Interviewer: The target is a polyketide cyclase/dehydrase/lipid transport protein from Actinophytocola.

Target sequence: MSQYEIRLASSRDAARVHAALCRVEDVPAHAPDVLSVSRDGDTSSWVLSFRGHPVRWTQRDHHDGLRGEFNQVDGDFVALSGEWAVEPDGEGSTVAYRLSVRTSVPHLAGAIEPMVARALSRAALSVAGPVRVLAGAAVLADPVLSGRS

Starting antibody Fv, numbered sequentially along each chain: VH: DVQLQESGPSLVKPSQTLSLTCSVTGDSIIFMDLSWIRKFPGNRLEYMGYVTFLGRLNYNPSLKSRISITRDTSKNQYYLDLNSVTTEDTATYYCANGFYDYWGQGTLVTVSA VL: DIVLTQSPATLSVTPGNSVSLSCRASQSVSDQLHWYQQKSHESPRLLIKFASILESGIPSRFSGSGSGTDFTLSINSVETEDFGMYFCQQSRKPPWTFGGGTKLEIK

The two are predicted to dock like this:
């Protein structure tokens, strides 16, 4: 299982960033490669266009305080889970975001999982508004695997 | 440009296995999805199954484990096996990518004694 | 399985006139409803994805609308090249399913 961690800085306050991260149904408006997010209670169903092909999953979302977590309940991954936490930092905030992913193609995992993690992480970044990456830039900044970034 | 092309026998006897190949040109299948779809006489389309680049397989339950979809990335090809065919499996068989924006030309397979 | 019912089964139209084709789903498919054209002896061709997104290379006279269970494909000013079969397809819940089709033919 591949794990990825990103830390971000935002000029927006923690409550505002947390609220944006919770509104997963807004992601298609900020990340054009996410074609659909539909919410049903505590689950959300996603369609991500990756290199012109769909990646589909349904995840359970849990939000508590300035934190959130999600895990796939059905979909294209063997396993998908993540968590994020928002902390105040002066008038702004910082976000810690973690993602764990495993696919059914272990011989291609080294090529595929980083690219998928980048796509998922960029979607999360898009709803948080303008941010600066403090750590984990390699996941976000691999343009070769993502096409145009 | 991505192109898909089905190939295989046009005539299969009942109880045999129907085996088809989808050959892909213009891109590597490492990051591709592929579905098999068939069109029966009378213009009814049926989704058969798909394989994703993440390794997810999904089969139409109506095919009840008669179906197998595999791929060979070194040959840039996908394969469909449909076991124990009957005359009801007579159809035009297509391969299509994950959003169905590229389709093969289709291959007519007749199941006849 | 989600059943998609297309109506009418056949639609006769004079070129230059506009038409609408209906697709009704037996349960909600959200926006995951797609439209295809298939002419005689050709493969299906994607026209509209996710209810309303026009596929690249498809003429702007094609448009799609709807959400949930009721969907419409509209063709403004039908051209002779538009005659053929039209299918809807859902991708919300496996197995993916197709409608029975609408034949668009010259009046």
């Amino acid at each position: 299982m591949s794990q990825y961690e990103i830390r971000l800085a935002s000029s927006r306050d923690a409550a505002r960033v947390h609220a944006a991260l919770c509104r997963v149904e807004d992601v298609p408006a900020h990340a054009p490669d996410v074609l659909s997010v539909s919410r049903d209670g505590d689950t959300s169903s996603w369609v991500l266009s990756f290199r012109g092909h769909p990646v589909r999953w349904t995840q359970r979302d849990h939000h508590d305080g300035l934190r959130g977590e999600f895990n796939q309940v059905d979909g294209d991954f063997v396993a998908l889970s993540g968590e994020w936490a928002v902390e105040p930092d002066g008038e702004g905030s910082t976000v810690a975001y973690r993602l764990s992913v495993r696919t059914s193609v272990p011989h291609l995992a080294g090529a595929i999982e980083p690219m998928v993690a980048r796509a998922l992480s960029r979607a999360a970044l898009s709803v948080a508004g303008p941010v600066r990456v403090l750590a984990g830039a390699a996941v976000l900044a691999d343009p070769v695997l993502s096409g145009r970034s | 440009d991505v192109q898909l092309q089905e190939s295989g026998p046009s005539l299969v006897k009942p109880s045999q296995t129907l085996s088809l190949t989808c050959s892909v040109t213009g891109d590597s299948i490492i990051f591709m999805d592929l579905s098999w779809i068939r069109k029966f006489p009378g213009n009814r389309l049926e989704y058969m199954g798909y394989v994703t680049f993440l390794g997810r397989l999904n089969y139409n339950p109506s095919l009840k484990s008669r179906i197998s979809i595999t791929r060979d990335t070194s040959k840039n090809q996908y394969y469909l096996d449909l076991n124990s065919v009957t005359t009801e499996d007579t159809a035009t068989y297509y391969c299509a990518n994950g959003f169905y924006d590229y389709w093969g030309q289709g291959t007519l397979v007749t199941v006849s004694a | 399985d989600i059943v998609l019912t297309q109506s009418p089964a056949t639609l006769s139209v004079t070129p230059g006139n506009s038409v609408s084709l209906s697709c009704r789903a037996s349960q909600s498919v959200s926006d995951q409803l797609h439209w295809y054209q298939q002419k005689s002896h050709e493969s299906p061709r994607l026209l509209i994805k996710f209810a309303s997104i026009l596929e690249s290379g498809i003429p702007s006279r094609f448009s799609g609308s709807g959400s949930g269970t009721d969907f419409t494909l509209s063709i403004n000013s039908v051209e002779t090249e538009d005659f053929g079969m039209y299918f809807c397809q859902q991708s919300r819940k496996p197995p993916w399913t197709f409608g029975g089709g609408t034949k668009l033919e010259i009046k």

Designer: Every structure and binding effect here is computed, not measured.

Interviewer: Take L:I53R, writing L: and H: for the antibody's light and heavy chains and leaving target residues unprefixed. L:Ile53, in CDR-L2, has no persistent target contact. What does arginine do?

Designer: It is predicted to be beneficial, and this mutant becomes the parent. L:Arg53 rests against Leu35 and hydrogen-bonds to its backbone, probably by combining reach with a donor group isoleucine lacks.

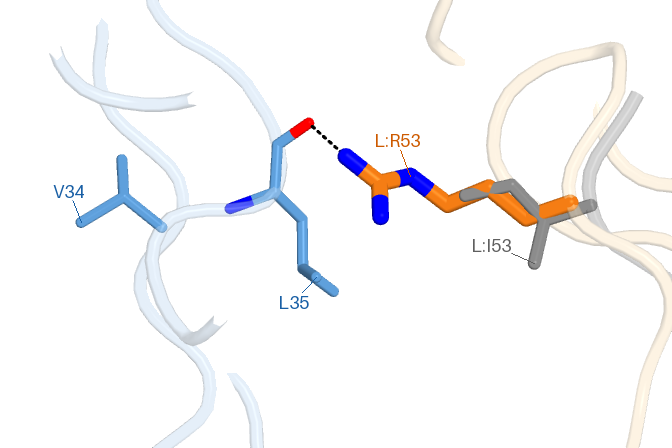
L:I53R near Val34 and Leu35, with the old side chain gray, the new one orange and target residues blue. Each close-up shows one of several predicted models, with close polar atoms joined by dashes; the text counts only contacts that most of the models share.

Interviewer: And H:M32Q/H:L54I/H:F99M? H:Met32 touches His53. H:Leu54 contacts Val55, Asp76, Phe77 and Thr103, and pairs backbones with Ser104. H:Phe99 covers Leu35, Ser49 and Gly52 through Pro54.

Designer: The combination is predicted to be strongly deleterious. No reliable binding pose emerges. Reshaping three packing residues may spoil the fit, but their effects can't be separated.

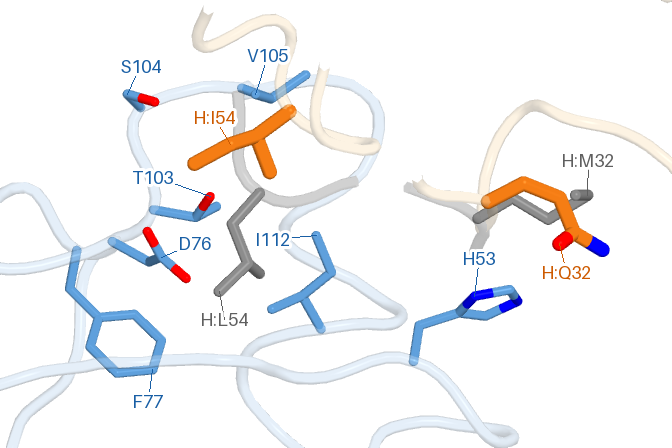
H:L54I and H:M32Q with His53, Asp76, Phe77 and Ser104.

Interviewer: What about H:T52D/H:N97D/L:F50Y? H:Thr52 grazes Asp76, H:Asn97 meets His53, and L:Phe50 lies against Leu35, Ser36 and Val47.

Designer: Strongly deleterious, by prediction, with the antibody's placement uncertain. A carboxylate beside Asp76 could be repelled, though any of the mutations might be responsible.

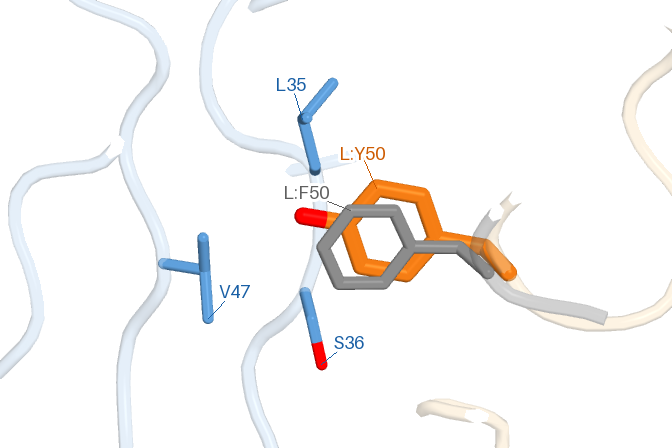
L:F50Y overlaid on the parent's pose, beside Leu35, Ser36 and Val47.

Interviewer: H:Tyr102, in CDR-H3, makes no lasting target contact. How does H:Y102D fare?

Designer: It is predicted to be neutral, so the parent stays. Aspartate doesn't engage the target either, which probably explains the tolerance, although H:Asp33 loses its backbone hydrogen bond to His53.

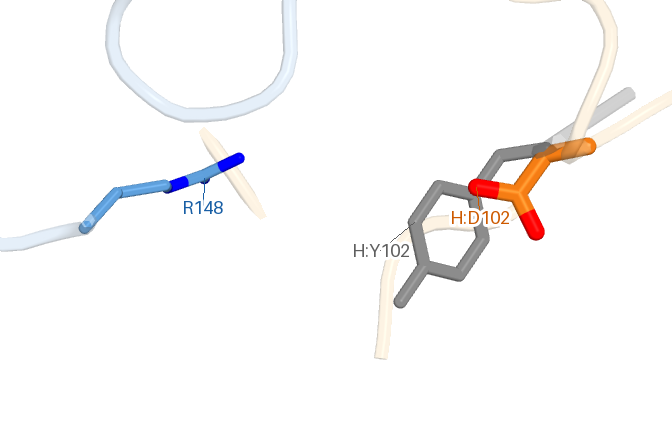
H:Y102D with the target's Arg148.

Interviewer: L:Trp96, in CDR-L3, leans on the target's Arg56. What happens with L:W96Y?

Designer: That mutation is predicted to be deleterious. Tyrosine only brushes Arg56, suggesting that the larger indole reaches it better in this parent.

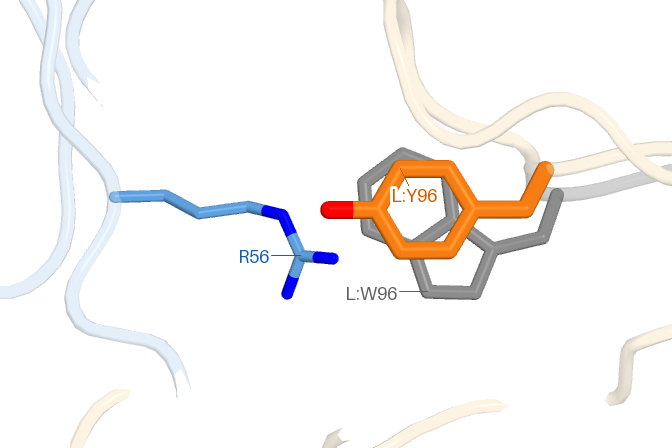
L:W96Y beside the target's Arg56.

Interviewer: Consider H:F31Y/H:T52N/L:S91D. H:Phe31 contacts Phe50, Arg51, Ile112 and Met115, while H:Thr52 skims Asp76 and L:Ser91 skims the target's Arg56.

Designer: Together they are predicted to be beneficial, giving a new parent. H:Tyr31 keeps those contacts except Phe50. H:Asn52 and the unchanged H:Tyr50 hydrogen-bond to Asp76, and L:Asp91 forms a salt bridge with Arg56. Complementing both charged residues plausibly helps, though no mutation earns individual credit.

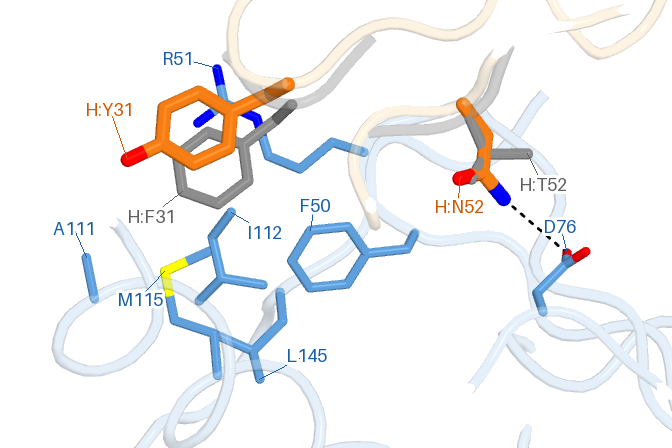
H:F31Y and H:T52N with Phe50, Arg51, Asp76, Ile112 and Met115.

Interviewer: And L:W96Y in this parent, where the tryptophan still meets the target's Arg56?

Designer: Here the prediction is neutral, and tryptophan stays. This time tyrosine does pack against Arg56. Perhaps L:Asp91 steadies that arginine, making ring size less important.

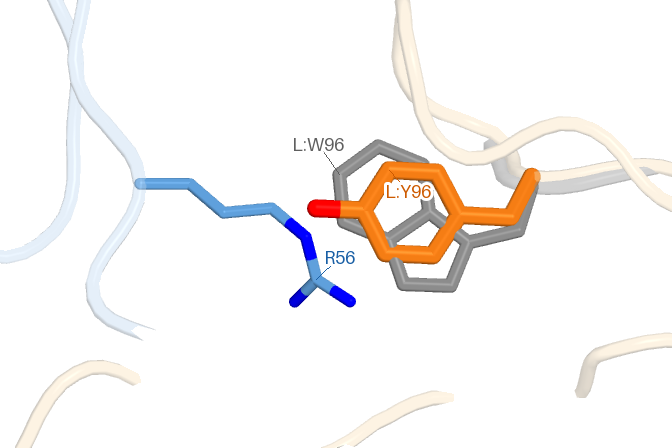
L:W96Y with the target's Arg56.

Interviewer: The antibody's own H:Arg56, in CDR-H2, forms a salt bridge with Asp74 and touches Asp76. What of H:R56Q?

Designer: It is predicted to be strongly deleterious. Glutamine hydrogen-bonds to the Asp76 backbone, but the salt bridge disappears, as does H:Tyr50's bond to Asp76. This acidic patch apparently needs a positive partner.

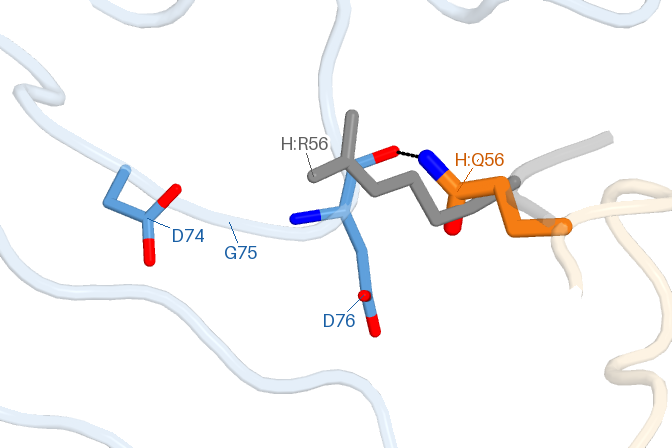
H:R56Q beside Asp74, Gly75 and Asp76.

Interviewer: How about H:Y31N/L:Q32N/L:F50E? H:Tyr31 sits against Arg51, Ile112 and Met115, L:Gln32 against Val47, and L:Phe50 against Leu35, Ser36 and Val47.

Designer: The predicted effect is strongly deleterious, and the model settles on no dependable pose. Trading two aromatic rings for smaller polar groups likely leaves greasy target surfaces poorly covered.

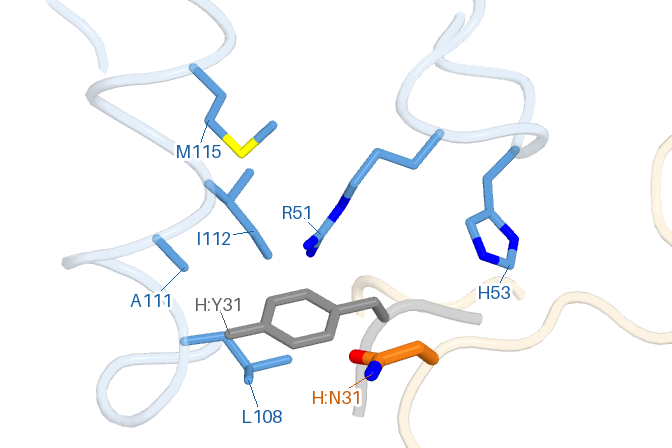
H:Y31N among Arg51, Ile112 and Met115.

Interviewer: Now H:D101G/L:R92K. H:Asp101 has no stable target contact, while L:Arg92 hydrogen-bonds to Ser38 and Ser45.

Designer: This pair is predicted to be beneficial and is carried forward. Lysine keeps both bonds, and glycine stays off the target. H:Asp33 now hydrogen-bonds to His53 and contacts Pro54. An indirect loop adjustment is possible, but the contacts leave the cause open.

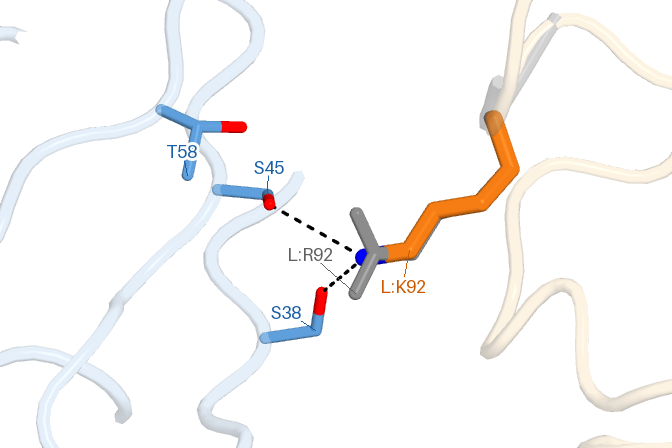
L:R92K with Ser38, Ser45 and Thr58.

Interviewer: H:Gly55, in CDR-H2, only just reaches Ser104 and Val105. Does H:G55E matter?

Designer: It comes out neutral in the prediction and isn't kept. Glutamate packs against Val105, while neighboring H:Leu54 alters its bonding to Ser104. There seems to be room here, but little to gain.

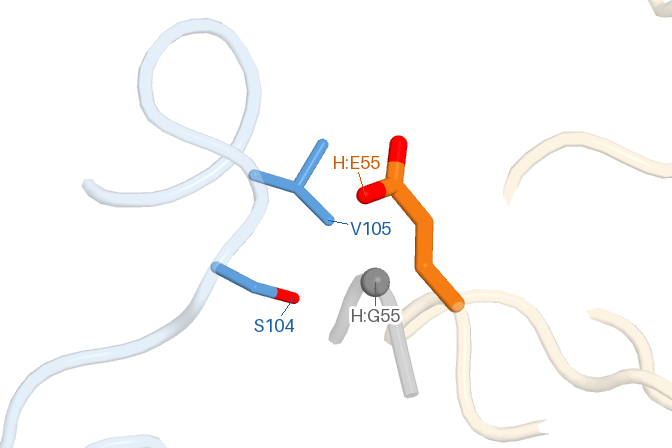
H:G55E near Ser104 and Val105.

Interviewer: Take H:Y50I/L:F50H/L:D91Y. The outgoing residues supply, respectively, a hydrogen bond to Asp76, packing on Leu35, Ser36 and Val47, and the salt bridge to the target's Arg56.

Designer: This mutant is predicted to be strongly deleterious, with no trustworthy pose. Removing a hydroxyl and a charge while making a ring more polar probably weakens several anchors at once.

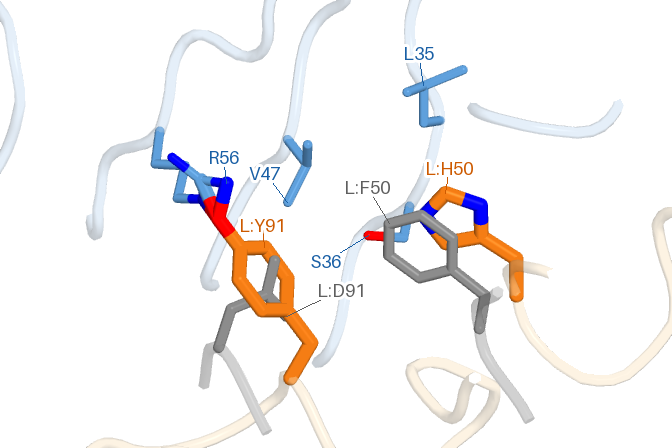
L:F50H and L:D91Y with the target's Leu35, Ser36, Val47 and Arg56.

Interviewer: What about H:G55N/L:R53Q? H:Gly55 grazes Ser104 and Val105, and L:Arg53 packs on Leu35 and bonds to its backbone.

Designer: Neutral is the prediction, leaving the parent unchanged. Asparagine makes only glancing contact. Glutamine loses the packing but keeps the hydrogen bond, hinting that a donor matters more than charge there.

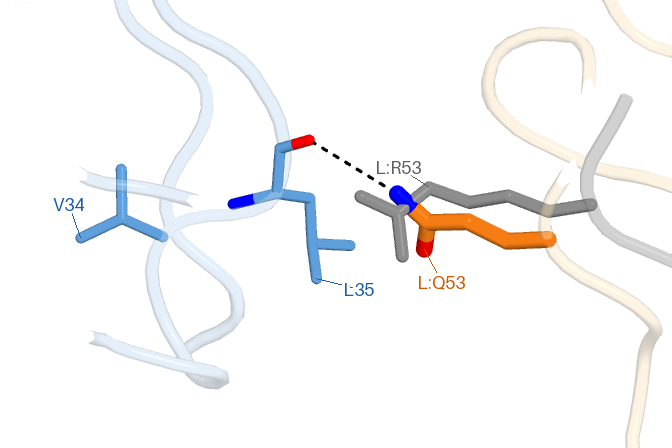
L:R53Q beside Val34 and Leu35.

Interviewer: And H:D33G/L:F50W? H:Asp33 bonds to His53 and touches Pro54, while L:Phe50 covers Leu35, Ser36 and Val47.

Designer: They are predicted to be strongly deleterious. Glycine has only a backbone bond to His53. Tryptophan keeps the same partners, but L:Asp31 and L:Arg53 lose their hydrogen bonds to Ser36 and Leu35. The bulkier ring may displace its neighbors, though losing aspartate could matter as much.

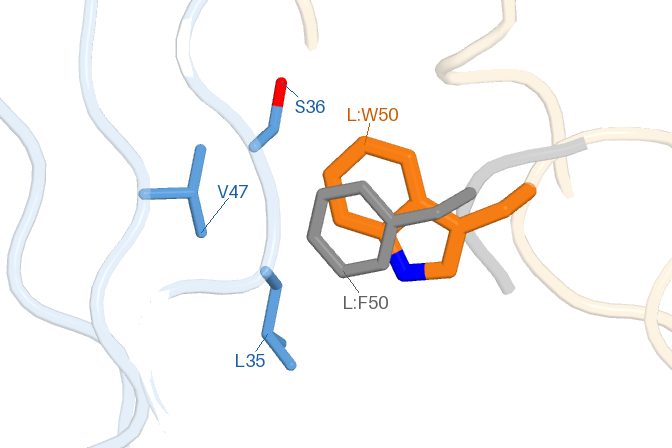
L:F50W against Leu35, Ser36 and Val47.

Interviewer: Which design is best overall?

Designer: The one combining L:I53R, H:F31Y/H:T52N/L:S91D and H:D101G/L:R92K. Its modelled interface is confident, and its predicted binding is far better than the starting antibody's.

Final sequence: VH: DVQLQESGPSLVKPSQTLSLTCSVTGDSIIYMDLSWIRKFPGNRLEYMGYVNFLGRLNYNPSLKSRISITRDTSKNQYYLDLNSVTTEDTATYYCANGFYGYWGQGTLVTVSA VL: DIVLTQSPATLSVTPGNSVSLSCRASQSVSDQLHWYQQKSHESPRLLIKFASRLESGIPSRFSGSGSGTDFTLSINSVETEDFGMYFCQQDKKPPWTFGGGTKLEIK

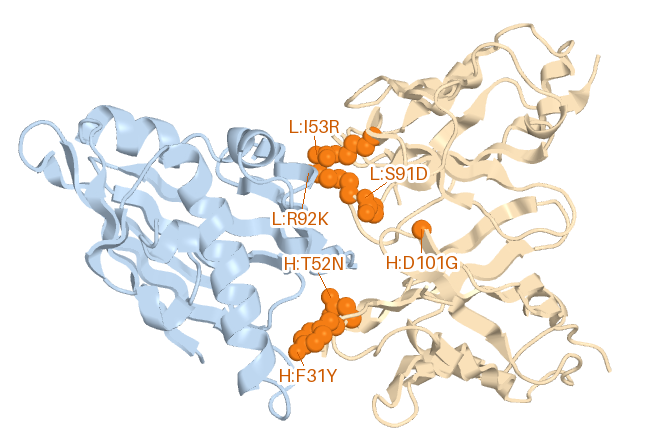
The final complex, target pale blue and antibody pale orange, with side chains that differ from the start as orange spheres.

Interviewer: What does this target want from a binder?

Designer: The predictions favor a positive H:Arg56 facing Asp74, the clearest single requirement, with neutral donors H:Tyr50 and H:Asn52 at Asp76. The target's Arg56 suits an acidic L:Asp91 and an aromatic L:Trp96. Long donor side chains fit at L:53, by the Leu35 backbone, and at L:92, by Ser38 and Ser45.

They also favor keeping H:Asp33 at His53 and the packing residues: H:Tyr31 and H:Phe53 near Ile112, H:Leu54 by Phe77, H:Phe99 over His53 and Pro54, and L:Phe50 on Leu35 and Val47. Avoid neutralizing H:Arg56, and be wary of adding acid beside Asp76 or replacing several packing residues together. Every mutant altering L:Phe50 is predicted to be strongly deleterious, although each carries other mutations too.